Side-chain substitutions in a minibinder against ribosomal protein uS9

The target was bacterial uS9, a protein of the small ribosomal subunit. Its binding site was a largely helical surface where aliphatic side chains lay among charged residues, with further contacts offered by neighbouring loops.

Target sequence: MAKEKKEVKKETYFEGVGRRKTSVARVRICPSKKSEITVNDQPFENYFSTAALRDIILSALKKAQPEKNFKITVKARGGGIFSQAGALRHGLARALIKLDADLRSPLKKAGFLTRDPRMKERRKFGLKKARRAPQWSKR

Starting design, a minibinder of 70 residues: NLLRLLDKLSSSSEKEFDKEFKRLVKEFRRVGKRKGGSRKADKYIKLLEKARSDRKKAIKIAIIIVLILL

Predicted starting complex, target first:
């Protein structure tokens, strides 16, 4: 009897990838009952020692979506801590734009959402030639 | 000071919104110039000015700009 259960397979999230110098941060925002932030499977405070950055992130979310709480997960790599913090902010901004319909339309026109396929994040963080839909390299 | 101006804009009355909006935009331009004249910051400021008539949307766009300019 193959129970069981599972409607948990569907994880609804909004993903944005930010870059700063050589740093890359993949930010995923998932609606949740309580707000929390993890970076590379650690609490935010353990990874970034600046509480001010955490407060900026949470304040921005509260102002953008005041009636919702979010679980934010970040995978950051490359560069130093400051570059990764910048990448995180860019990734968060992109994820927020995807989350909020009021923001998607105007910022889409400005080309801010150049990466629409969320499925590509499963391609090992998208570092290969996938950005170009590899049509260039096939010529 | 971008965060302070953002807070003032978001808590401002409708009577004071235009004043705080102009102050915030001026600060965004000043910070954008210091960071080497980011073309993305200029795009976002232009979008912010277009959203000026929609208070809630303008605040949300300003938040995005703060995240990017900090």
């Amino acid at each position: 009897m193959a129970k069981e259960k599972k409607e948990v397979k569907k994880e609804t999230y909004f993903e944005g990838v930010g870059r700063r110098k050589t740093s890359v941060a993949r930010v995923r925002i998932c609606p949740s009952k309580k707000s929390e932030i993890t970076v590379n499977d650690q609490p935010f405070e353990n990874y970034f020692s600046t509480a001010a950055l955490r407060d900026i992130i949470l304040s921005a979310l509260k102002k953008a979506q005041p009636e919702k709480n979010f679980k934010i997960t970040v995978k950051a790599r490359g560069g130093g801590i400051f570059s990764q913090a910048g990448a995180l902010r860019h990734g968060l901004a992109r994820a927020l734009i995807k989350l909020d319909a009021d923001l998607r339309s105007p910022l889409k026109k400005a080309g801010f959402l150049t990466r629409d396929p969320r499925m590509k994040e499963r391609r090992k963080f998208g570092l290969k030639k996938a950005r170009r839909a590899p049509q260039w390299s096939k010529r | 000071n971008l965060l302070r101006l953002l807070d003032k804009l978001s808590s401002s009355s409708e009577k004071e919104f235009d004043k705080e909006f102009k102050r915030l935009v001026k600060e965004f331009r000043r910070v954008g110039k210091r960071k080497g004249g980011s073309r993305k910051a200029d795009k976002y400021i232009k979008l912010l000015e277009k959203a000026r008539s929609d208070r809630k949307k303008a605040i949300k766009i300003a938040i995005i700009i703060v995240l990017i300019l900090l």

In the starting design, helix 4 lay against target residues including A60, A64, A93 and L103. Helix 1 reached target I56 and K63, while helix 3 met target P106, L107 and F112. Each trial altered the incumbent, meaning the best design up to that point, and was judged against it. All structures and binding effects were predicted by a model, and experiments might show otherwise.

1. L47A+K60R+L70Q was predicted to destabilize the complex severely. Binder L47 had rested on target P106 and L107, binder K60 had paired with target D100, and the binder's terminal L70 had touched target R89. The variant could not be placed reliably, and the loss could not be assigned to any one substitution.

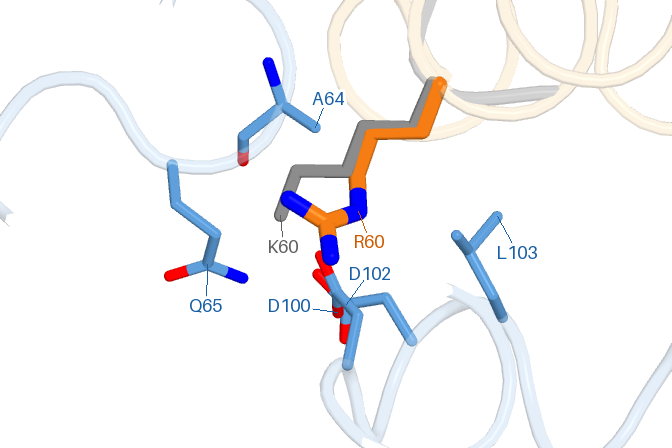
K60R overlaid on the starting pose near target A64, D100 and L103, with the old side chain gray, the new one orange and target residues blue. In every panel, a dashed line is a polar contact in that particular model; some don't hold up in repeat predictions, and the text doesn't count them.

2. K60R alone left predicted stability about the same. Arginine kept the salt bridge from helix 4 to target D100 and the packing against target A64 and L103, suggesting that either long, positive side chain suited this position. The incumbent retained lysine.

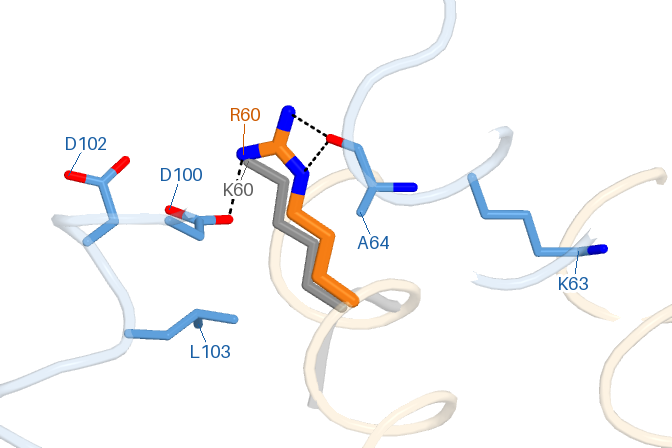
K60R beside target A64, D100 and L103.

3. D7H+K40A+K60E was predicted to destabilize the complex greatly, and no dependable pose emerged. Binder D7 and K60 had formed salt bridges with target K63 and D100, respectively, whereas binder K40 had no lasting partner. Losing these pairings and bringing glutamate near an aspartate were plausible causes, although their effects were not separated.

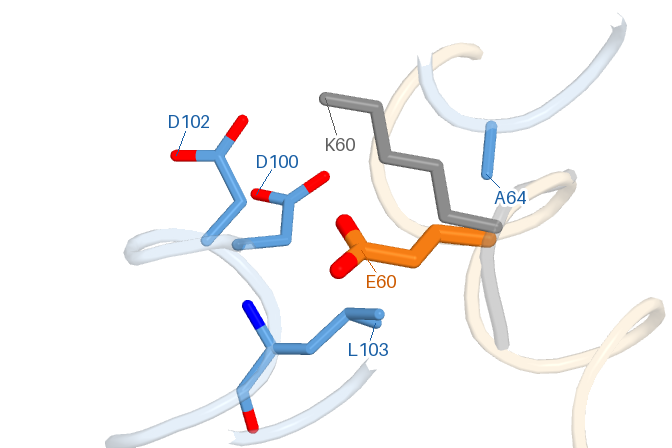
K60E overlaid on the starting pose near target D100, D102 and L103.

4. L6E brought a large predicted destabilization. The leucine, in helix 1, had only grazed target K63, so its contacts did not explain why the variant lacked a credible bound arrangement.

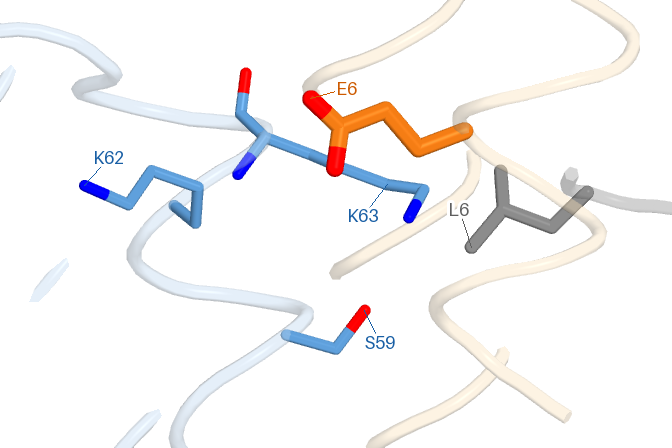
L6E overlaid on the starting pose near target S59, K62 and K63.

5. K43W made little difference to predicted stability and was not kept. In helix 3, a hydrogen bond to the backbone of target A110 gave way to tryptophan packing on that residue, which binder L47 now also touched. The added nonpolar contact may have offset the lost bond.

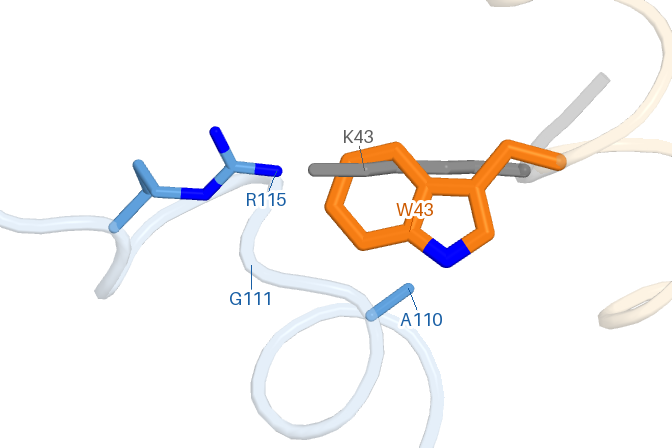
K43W beside target A110, G111 and R115.

6. K57N+I63D+L67M, all in helix 4, was predicted to destabilize the complex strongly, leaving its geometry uncertain. Binder K57 had been peripheral, but I63 had packed against target A60, K63 and A64, and binder L67 against target A60, L92 and A93. Burying an aspartate beside alanines was probably costly, though the other substitutions may have contributed.

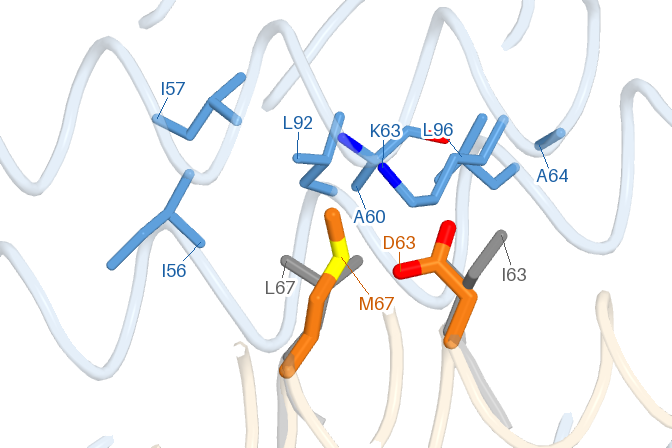
L67M and I63D overlaid on the starting pose near target A60, K63, A64 and L92.

7. With K57Y, predicted stability was essentially unchanged. Where lysine had scarcely reached the target, tyrosine lay against target D102, L103 and P106 and hydrogen-bonded to the D102 backbone. Elsewhere, binder K43 lost its hydrogen bond and binder K35 approached the similarly charged target R89, perhaps cancelling the gain.

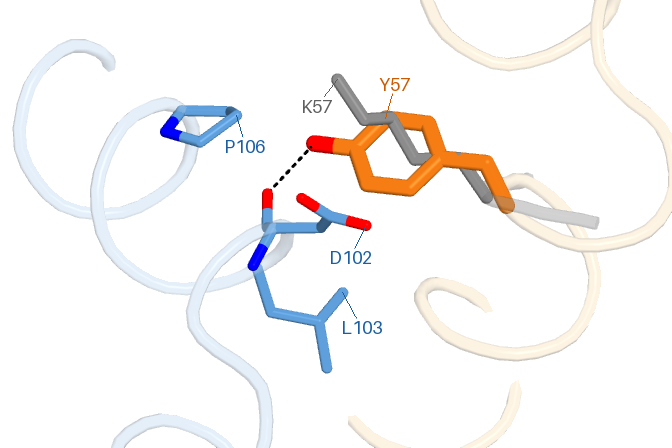
K57Y beside target D102, L103 and P106.

8. R4S+L70Q was predicted to destabilize the complex sharply. Binder R4 had made no persistent contact, while L70 had packed against target R89 and formed a backbone hydrogen bond with it. This made the terminal substitution the likelier cause, but there was no trustworthy pose in which to examine it.

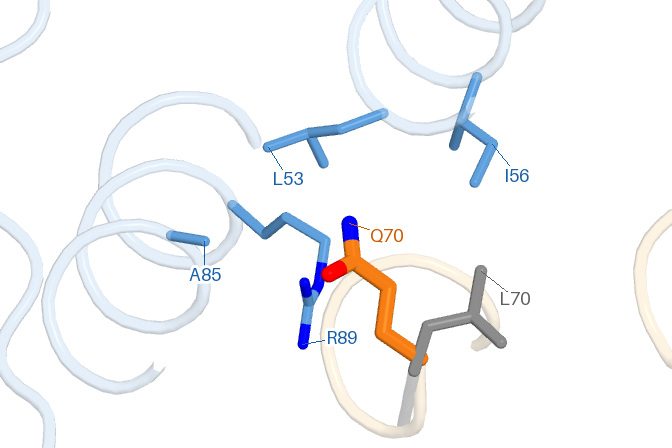
L70Q overlaid on the starting pose near target I56 and R89.

9. D7V also caused a large predicted destabilization, with no well-defined binding mode. Valine could not reproduce the aspartate's salt bridge to target K63, which suggested that this charge pair helped to position helix 1. The starting design remained the incumbent.

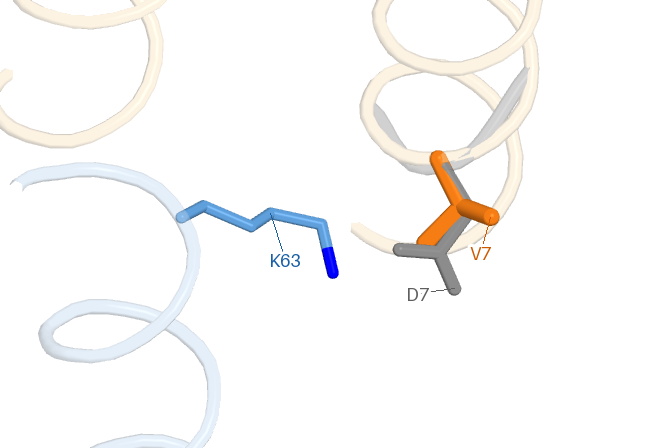
D7V overlaid on the starting pose near target K63.

10. I63A+I68L was predicted to stabilize the complex and became the incumbent. Despite its smaller size, binder A63 still met target A60, K63 and A64. Binder L68 kept the packing on target H90 and A93, gave up target F112 and gained a backbone hydrogen bond with H90, while binder L3 reached target D55. Removing β-branched side chains may have let helix 4 seat more comfortably, but neither substitution was tested alone.

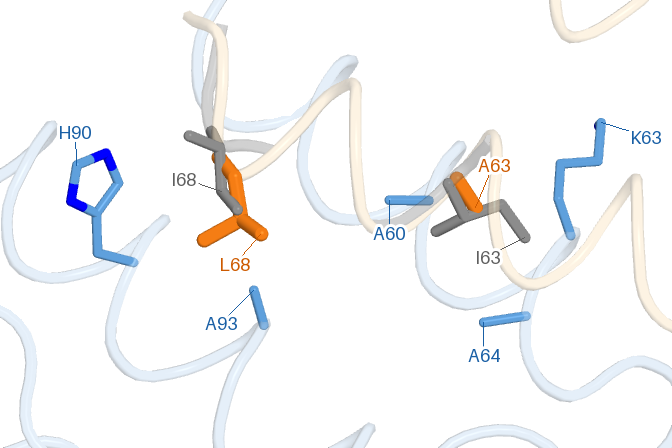
I68L and I63A near target A60, K63, H90 and A93, with the earlier binder overlaid on the new pose.

11. L3G+S10W+L67I was predicted to destabilize the complex. Glycine gave up the packing of binder L3 on target D55 and I56, while tryptophan kept target K63 and added P66. Binder I67 no longer touched target A93, and binder I64 lost target L96 and I97. The new contacts apparently did not compensate for this lost packing.

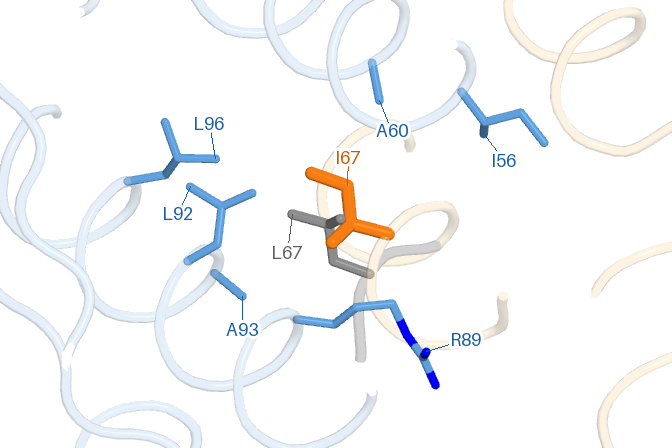
L67I among target A60, R89, L92 and A93.

12. L6E+K43T had no appreciable effect on predicted stability and was not carried forward. Binder E6 stayed against target K63 and added a salt bridge, while position 43 had no steady partner before or after. The contrast with trial 4 suggested that tolerance of this glutamate depended on the rest of the binder.

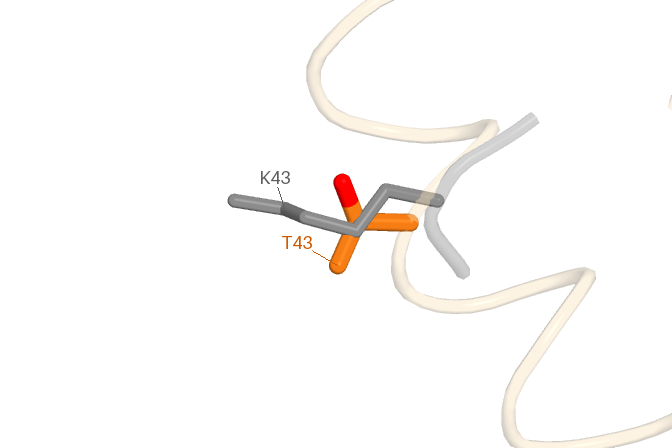
K43T with the earlier binder overlaid on the new pose and no target residue near enough to draw.

13. S11A was predicted to be about neutral. Neither serine nor alanine at this helix 1 position engaged the target consistently, and the incumbent stood.

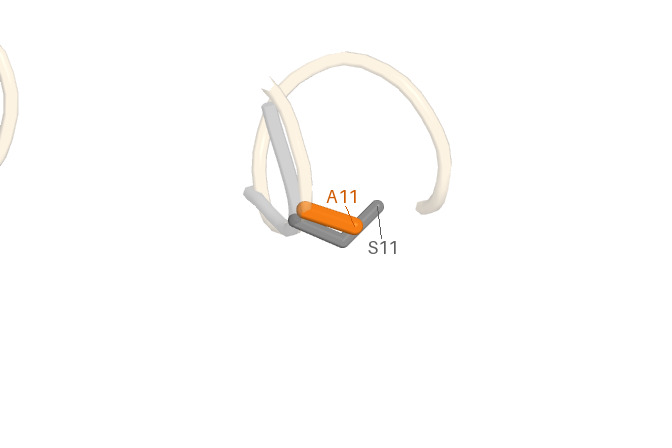
S11A, with no target residue near enough to draw.

14. L47K was predicted to destabilize the complex greatly. The leucine in helix 3 had rested against target L107 and A110, whereas lysine met only target P106. A charged group was probably ill suited to this nonpolar patch, where it would have to shed water without gaining a partner.

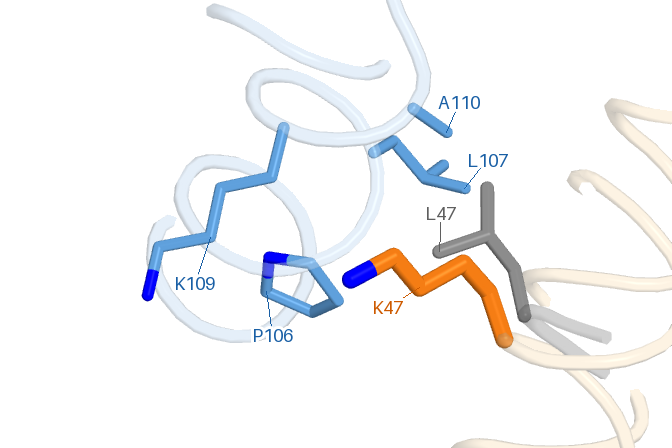
L47K beside target P106, L107, K109 and A110.

15. L47A was predicted to stabilize the complex and was adopted. Alanine touched target F112 in place of L107 and A110. Binder K57, I61 and I65 gained contacts with target L103, L107 and F112, respectively, although binder I64 lost target A93, L96 and L103. The smaller side chain seemed to allow helices 3 and 4 to repack more favourably.

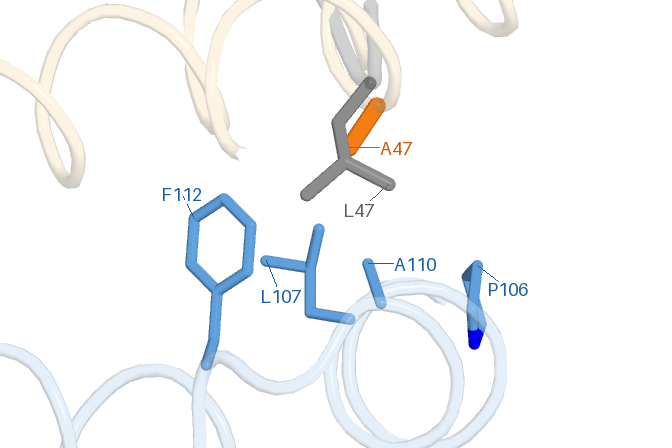
L47A beside target L107, A110 and F112.

16. L70Q alone produced a severe predicted destabilization, and the variant could not be positioned with confidence. The terminal leucine had packed on target I56 and made a backbone hydrogen bond with target R89. In this background, its hydrophobic side chain may have been needed to hold down the end of the chain.

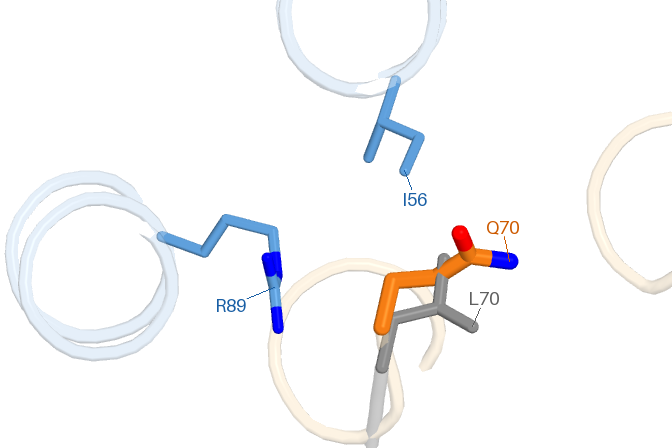
L70Q overlaid on the earlier design's pose near target I56 and R89.

17. G37L+K40E+L70Q was predicted to stabilize the complex greatly and became the incumbent. In helix 3, L37 packed against target P117 and R118, where glycine had made no lasting contact, and binder E40 just brushed P117. Binder Q70 preserved the leucine's contacts with target I56 and R89, while binder L3 and D7 gained packing and a hydrogen bond, respectively, with target S59. Since L70Q alone had been harmful, the benefit presumably depended on G37L, K40E or both, with the new leucine packing the most visible explanation.

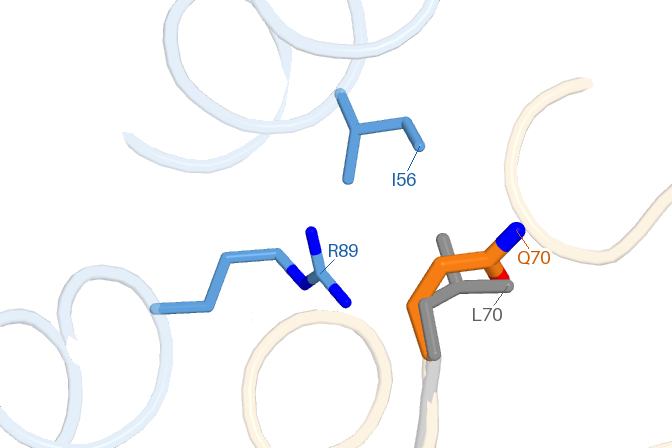
L70Q beside target I56 and R89.

18. I61L+L67Q was predicted to destabilize the complex strongly and was rejected. Binder L61 kept target L103 and L107 and added P106, but binder Q67 lost target L92 and A93. The contacts of binder D7 with target S59 and binder A47 with target F112 also disappeared. A polar amide in a hydrophobic site was the more plausible cause, though it was not isolated.

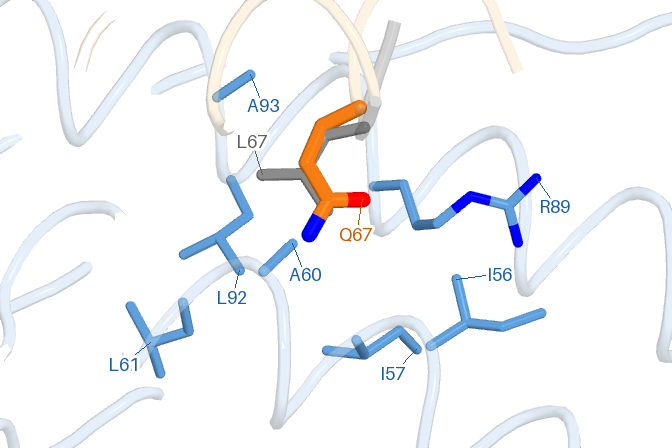
L67Q among target A60, R89, L92 and A93.

The best design overall came from trial 17 and carried G37L+K40E+L47A+I63A+I68L+L70Q. Its interface was modelled with confidence, and its complex was predicted to be far more stable than that of the starting design.

Final sequence: NLLRLLDKLSSSSEKEFDKEFKRLVKEFRRVGKRKGLSREADKYIKALEKARSDRKKAIKIAAIIVLLLQ

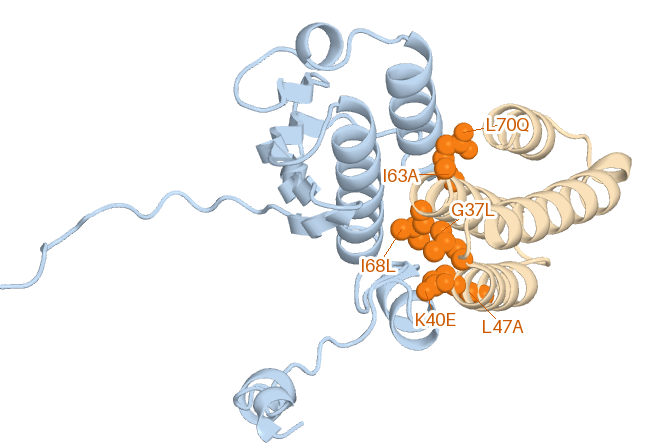
The whole final complex, with the target pale blue, the binder pale orange and side chains that differ from the start as orange spheres.

Taken together, the predictions favoured a nonpolar face on binder helix 4, with I61, I64, I65, L67 and L68 covering target A60, L92, A93, I97, L103, L107 and F112. Greater bulk was not always preferred: alanine outperformed leucine at binder position 47, and alanine at 63 was favoured together with leucine at 68. Around this core, the preferred designs kept complementary charges, with binder D7 facing target K63 and a lysine at binder position 60, where arginine served about equally, facing target D100. Leucines at binder positions 3 and 37 extended the packing to target I56 and P117, although L37 was assessed only alongside E40 and Q70.

The predictions argued against valine at binder position 7 and lysine at 47. On the weaker evidence of combined substitutions, they also disfavoured acidic residues at 60 or 63 and any of the tested replacements for L67. Glutamate at 6 and glutamine at 70 were tolerated only alongside other changes, and each was predicted to destabilize the complex greatly when introduced alone.